# A minibinder on a 3-keto-disaccharide hydrolase domain

The binder covers a patch of strands and loops on a 3-keto-disaccharide hydrolase domain-containing protein from Planctomycetia, where exposed hydrophobic side chains lie among charged and polar ones. All structures and effects on binding here are computed from a prediction of the interface, and none is measured.

Target sequence: MQRLHRTLTRGRTNPLARTRFVALVAAAVVATAATAQQATAVQADAEVKKPATQNTTTDKNAPENDAADKSTKTPWITLAGHWKACQFGGEGDVVIKDGVIKMEHGDPLTGVVWTGPFDGDSANGDGQDSKNAKPLPRDNYELRWECRRDSGYDFLCAFTFPVADQYVSLVMGGWGGGITGISSIDGRDASDNETTMFKNYEDKKWYSARVRVETTKITVWVDGTELFSQPRKDHEFDIRFEMDPCTPMGIANFECDSQIRNIQLRRLHRSEIAAAQ

Starting binder, 65 residues: MKLLGGFTEEDIKEIFARKFELNYERYGGDVKKVYETLKKAFAEVLTEEEFEKLFKEVLKEVEAR

Predicted complex (target, then binder):
Amino acid sequence: MQRLHRTLTRGRTNPLARTRFVALVAAAVVATAATAQQATAVQADAEVKKPATQNTTTDKNAPENDAADKSTKTPWITLAGHWKACQFGGEGDVVIKDGVIKMEHGDPLTGVVWTGPFDGDSANGDGQDSKNAKPLPRDNYELRWECRRDSGYDFLCAFTFPVADQYVSLVMGGWGGGITGISSIDGRDASDNETTMFKNYEDKKWYSARVRVETTKITVWVDGTELFSQPRKDHEFDIRFEMDPCTPMGIANFECDSQIRNIQLRRLHRSEIAAAQ
Amino acid sequence: MKLLGGFTEEDIKEIFARKFELNYERYGGDVKKVYETLKKAFAEVLTEEEFEKLFKEVLKEVEAR
Repeated sequence: MQRLHRTLTRGRTNPLARTRFVALVAAAVVATAATAQQATAVQADAEVKKPATQNTTTDKNAPENDAADKSTKTPWITLAGHWKACQFGGEGDVVIKDGVIKMEHGDPLTGVVWTGPFDGDSANGDGQDSKNAKPLPRDNYELRWECRRDSGYDFLCAFTFPVADQYVSLVMGGWGGGITGISSIDGRDASDNETTMFKNYEDKKWYSARVRVETTKITVWVDGTELFSQPRKDHEFDIRFEMDPCTPMGIANFECDSQIRNIQLRRLHRSEIAAAQ
Repeated sequence: MKLLGGFTEEDIKEIFARKFELNYERYGGDVKKVYETLKKAFAEVLTEEEFEKLFKEVLKEVEAR
């Protein structure tokens, strides 16, 4: 058993549930690597979403008069210039060029973390140097990106982001490539909670993801399709400890080479916040 | 394709039952909402026939509790 697999599945889950799922994940990874089989469902969705991928750098397709409608929304900002490679202790190479973050397979993980400030930061040892950077939100925001697995077996992207004073990771293609979901909800990782989904990610294909963090719920879309909308009331959100280097916002991969691009964020407008209540 | 992990049939059934129970509680017993949520989550690993059979089985077990 790879130490990293045990570590990734041993996070903040219930001890009994964690023990059980660790065994299942280990068996699943070994068996699946040898026998990848066809599913026909994935091909149909890919052909519907072509135009959105190229428009994220310049949202010029928005009609001019929609400015009044879009004035109830804040503009998307591109998160660039403050990504720094995470130190996992065996991370692969990170190359950031032409707006693309390439993350090569590491042991255990490869990733990047955003080094700018967030709302609520008072002093983190460098507060004076951060005073000119505009802080990012911890709540009432949307985050979107595109990601792609070039090769490998496991998650092409685990995007860690704030949920108020807590954090979660959206895991895309974990547990041998088949699981998408939030780690963690009430101590249960993406393989064992309300958000657990089976989704195939083809190599060398770009997928778009969007997350909306509202005070009442977390909603996730991939390629324009809503995967889930997770209520926040009466739930605790956390991350697996392996993702600590990716807080408050970061991206990691595991057992693969992957690329991330077009990372953008917007604060929700007050009218959007009021409507969600 | 069929790279959805090395999950056995028993693993998939266990995850299905767990997700069913969590969403059944979340939706206050609204079976239609549970059905639509689970159908989406398992579309890439279960055929419609397999899904219907498993959904009926788990619903019956949950309602008997």

At the outset, binder residues L4, F7, I12, I15, F42 and V45 surround target F198. Helix 1 of the binder runs past target D192 and E194 towards P231, while helix 2 lies against target M197. Each step is made on the best design so far and compared with it.

## Around target M197 and F198

The first step is A41->K in helix 2, where the alanine rests on target M197 and forms a backbone hydrogen bond with F198. The predicted call is a large reduction in binding. No reliable placement of the binder emerges, perhaps because a long, positively charged side chain is hard to accommodate beside this backbone pairing.

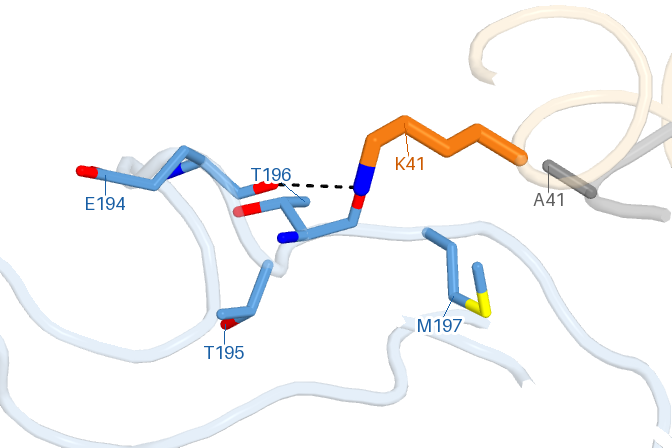
A41->K near target E194, T196 and M197, with the old side chain gray, the new one orange and target residues blue. Only one of the repeated predictions is pictured each time, with dashes for its possible hydrogen bonds; only those that persist from model to model count as bonds in the text.

Next come L4->N and K40->E. The binder's loop leucine touches target G178, F198 and N200; its lysine lies against M197 and L227 and hydrogen-bonds to the E226 backbone. Should the binder carry both edits, its predicted affinity falls sharply. It moves, with N4 only grazing target W175 and G176, and E40 grazing M197 and T225. Lost hydrophobic cover or an acid near target E226 could be responsible.

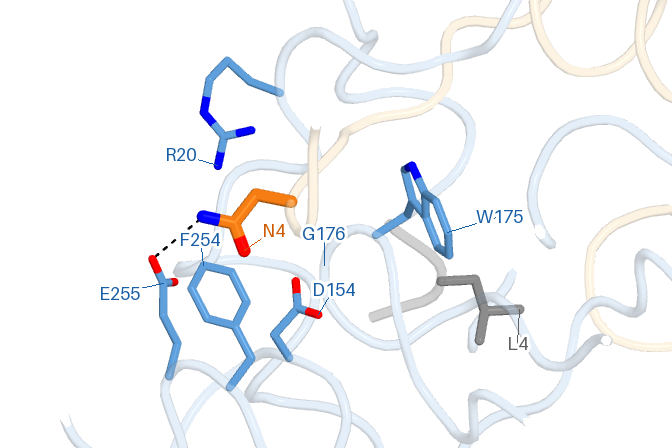
L4->N near target W175 and G176, with the old binder overlaid on the new pose.

I15->L alters a helix 1 residue that contacts target F198. Our model suggests that it hinders recognition of the target. Leucine still reaches F198, but the binder settles differently, so isoleucine's branching may fit better.

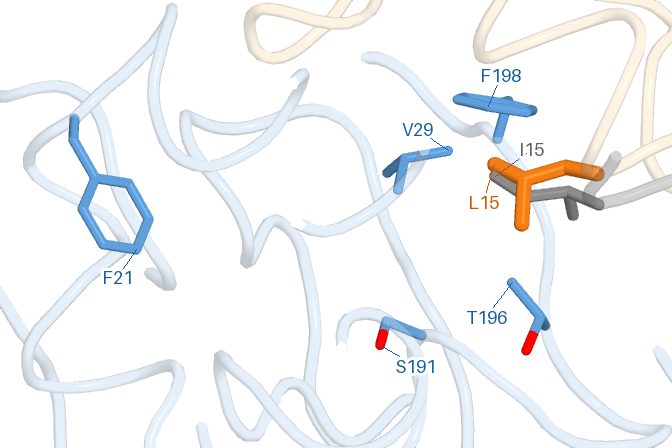
I15->L beside target T196 and F198.

G6->A and E14->K change binder residues with no lasting hold on the target. The pair is predicted to be binding-neutral. Although the binder moves, neither new residue finds a stable partner, which probably explains the indifference. The starting sequence remains the best design so far.

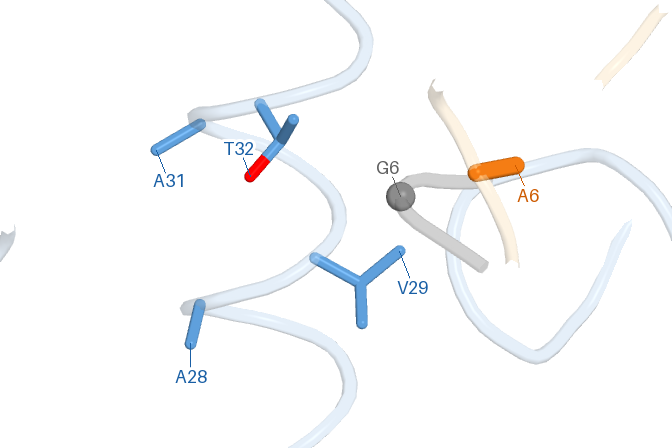
G6->A with target A28, V29, A31 and T32.

## Helix 1 towards target P231, and the loop after helix 2

N23->L and V45->L follow; the asparagine brushes target E194, and the valine sits against F198. The predicted call is enhanced binding, and both edits are carried forward. L45 keeps the F198 contact, while L23 has no consistent partner. As the binder repositions, its R26 gains a salt bridge to target E194 and its L4 leaves F198. Neither edit can be credited alone.

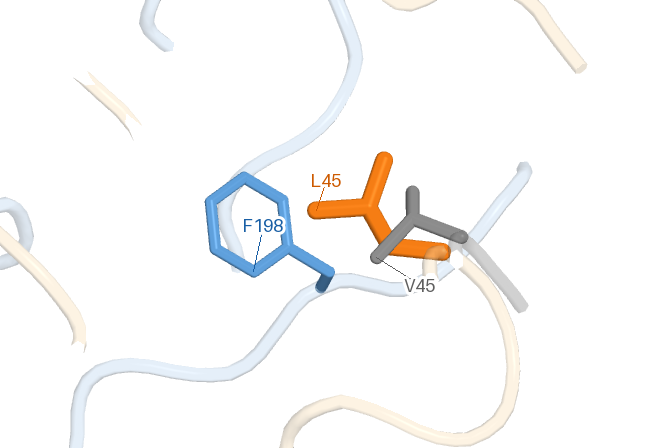
V45->L beside target F198.

R26->Q replaces an arginine that lies against target E194 and P231, forming that salt bridge and a hydrogen bond to Q230. With this edit, affinity is expected to rise, and it is kept. Of those contacts, glutamine retains only P231; in the adjusted complex, binder R18 leans on target D192 and binder F7 leaves F198. A shorter, uncharged side chain may suit this site, though the contacts do not clearly account for the gain.

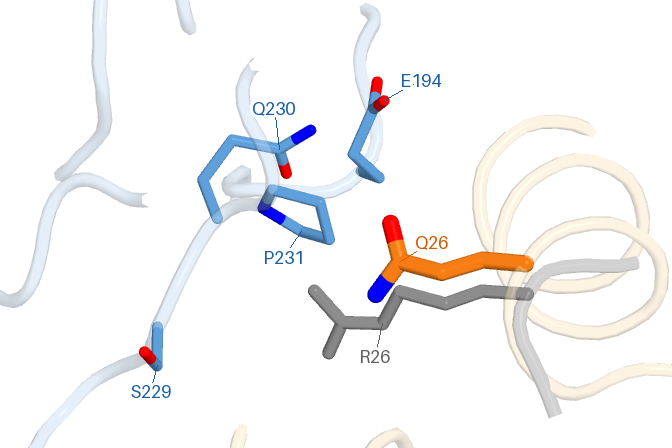
R26->Q among target E194, Q230 and P231.

Q26->H then exchanges the glutamine resting on target P231. Our model suggests that this severely hinders recognition, so glutamine stays. Histidine also touches P231, but the binder shifts, its K19 no longer resting on target E194 and its F7 regaining F198. A rigid ring may fit less readily than a flexible amide.

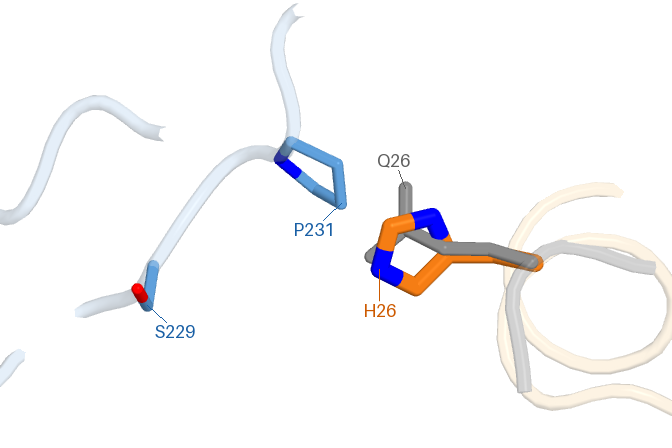
Q26->H near target S229 and P231, with the old binder overlaid on the new pose.

The next step pairs F20->V, at a position without regular target contact, with L45->V, which restores the original residue against target F198. Together they are a predicted gain for binding and enter the best design so far. V20 stays clear of the target, and V45 touches F198. In the new placement, binder L4, F7 and Q26 gain packing with target N200, F198 and E194 respectively, while binder R18, K19 and K40 lose some contacts. The benefit may be indirect, and cannot be assigned to either edit.

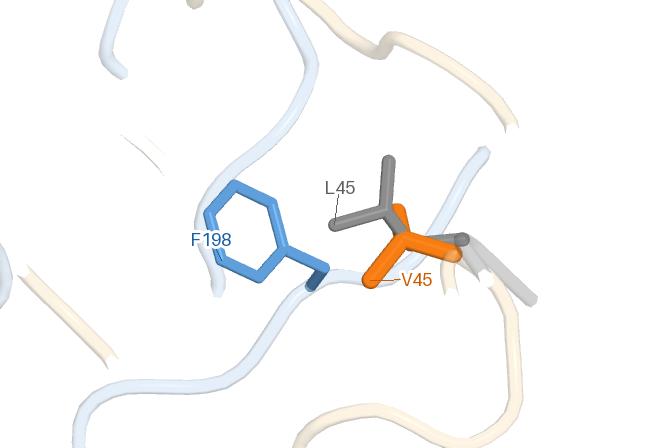
L45->V beside target F198.

## The polar rim and the face of helix 2

E14->D and K40->L alter a glutamate that grazes target R10 and a lysine now salt-bridged to target E226. The predicted call is essentially unchanged binding, and neither is kept. With the binder displaced, D14 pairs with target R12 and L40 lies against T225 and L227, possibly offsetting the lost bridge.

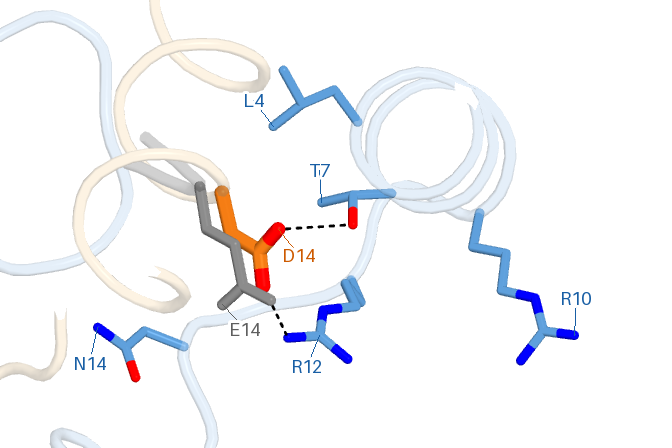
E14->D near target R10 and R12.

R18->N and Q26->F are tried together. The binder's arginine forms a salt bridge with target D192, despite nearby target arginines R18 and R188. Its glutamine touches target E194 and P231 and hydrogen-bonds to Q230 and H235. Should the binder carry both, its modelled affinity drops steeply. In the altered complex, N18 bonds to the target T13 backbone, and F26 meets E194, P231 and H235 without hydrogen bonding. Losing the salt bridge or glutamine's polar bonds could explain the fall.

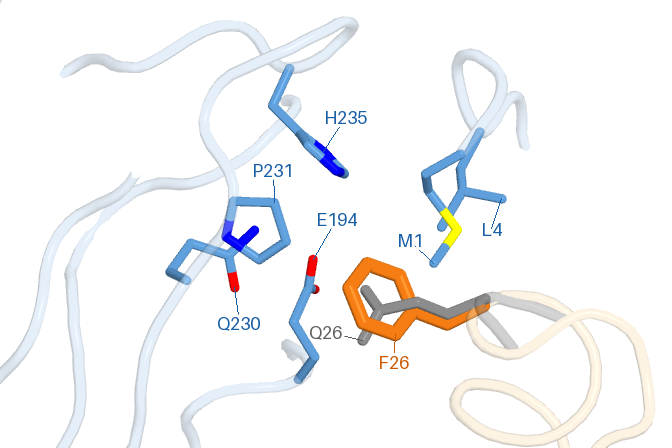
Q26->F among target E194, Q230, P231 and H235, with the old binder overlaid on the new pose.

A41->Q returns to the alanine that touches target M197 and pairs with the F198 backbone. Our model suggests that recognition is about the same, and alanine stays. Glutamine preserves both interactions and adds a hydrogen bond to the target E194 backbone. Lysine's earlier penalty therefore seems to involve its charge or extra reach, since a larger neutral residue fits.

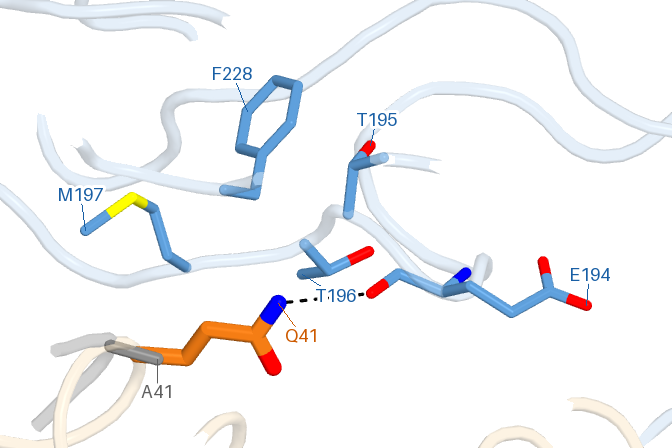
A41->Q near target E194, T196 and M197.

D11->E and K40->F change an aspartate with no persistent target partner and the lysine paired with target E226. The combination is binding-neutral in the prediction and is set aside. E11 skims target L16, F40 covers M197, T225 and L227, and the repositioned binder loses the salt bridge from its E44 to target K199. Hydrophobic contact may again compensate for lost charge pairing.

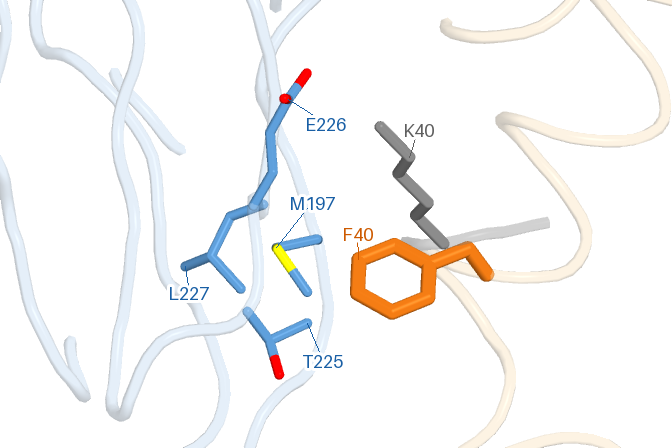
K40->F beside target M197, T225, E226 and L227.

## The cluster at target F198

F42->L edits a helix 2 residue whose ring lies against target F198. The predicted call is greatly reduced binding. Leucine still touches F198, but the binder moves, and its K40 trades the target E226 salt bridge for a backbone hydrogen bond. The larger aromatic surface probably helps seat the binder.

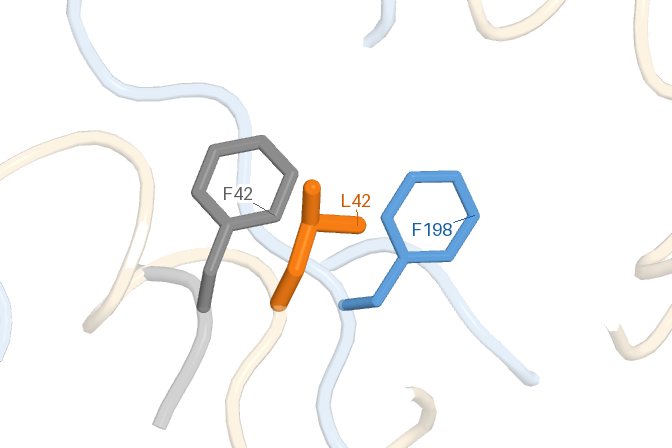
F42->L beside target F198.

I12->V shortens another binder side chain touching target F198. With valine here, computed affinity holds about steady, and the edit is not adopted. The contact survives, suggesting that the missing carbon contributes little.

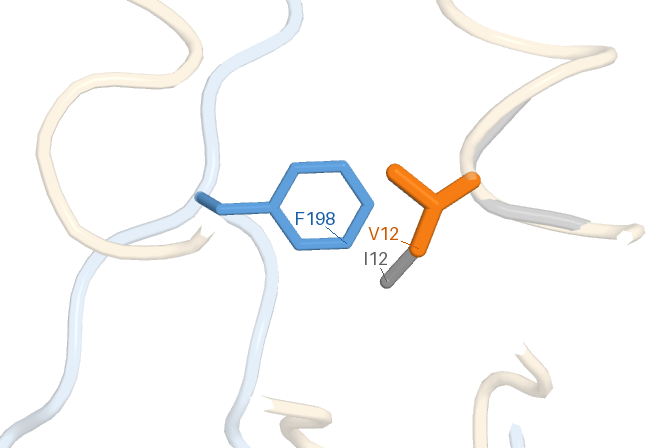
I12->V beside target F198, with the old binder overlaid on the new pose.

## The whole interface

The best design overall carries F20->V, N23->L and R26->Q. It is predicted to bind far better than the starting design, with a confidently modelled interface.

Final binder: MKLLGGFTEEDIKEIFARKVELLYEQYGGDVKKVYETLKKAFAEVLTEEEFEKLFKEVLKEVEAR

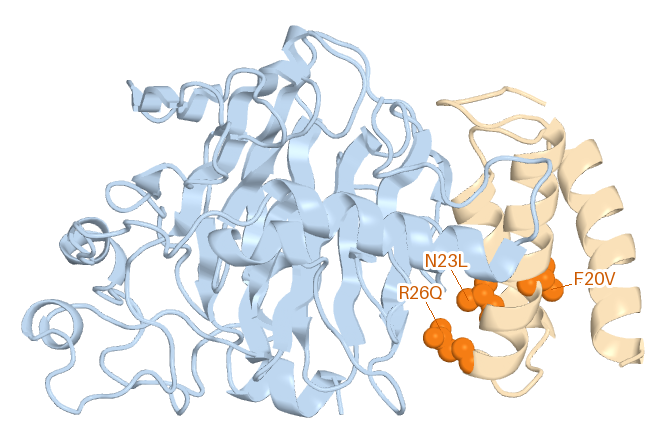
The final complex, with the target pale blue, the binder pale orange and side chains that differ from the start as orange spheres.

The predictions favor a hydrophobic cluster around target F198, formed by binder L4, F7, I12, I15, F42 and V45. They prefer phenylalanine at 42 and isoleucine at 15 over leucine, while 12 accepts valine. Binder position 41 pairs with the F198 backbone and takes alanine or glutamine, but lysine is best avoided.

Towards target Q230, P231 and H235, they favor glutamine at binder position 26 over arginine or histidine. Binder R18, paired with target D192, and L4 are worth preserving, although their replacements were tested only alongside Q26->F and K40->E, which also warrant caution. Binder V20 and L23 belong to favored pairs of edits, without individual proof of benefit. Position 40 appears to accept lysine or a hydrophobic side chain, and the peripheral binder positions 6, 11 and 14 show little preference among the residues tried.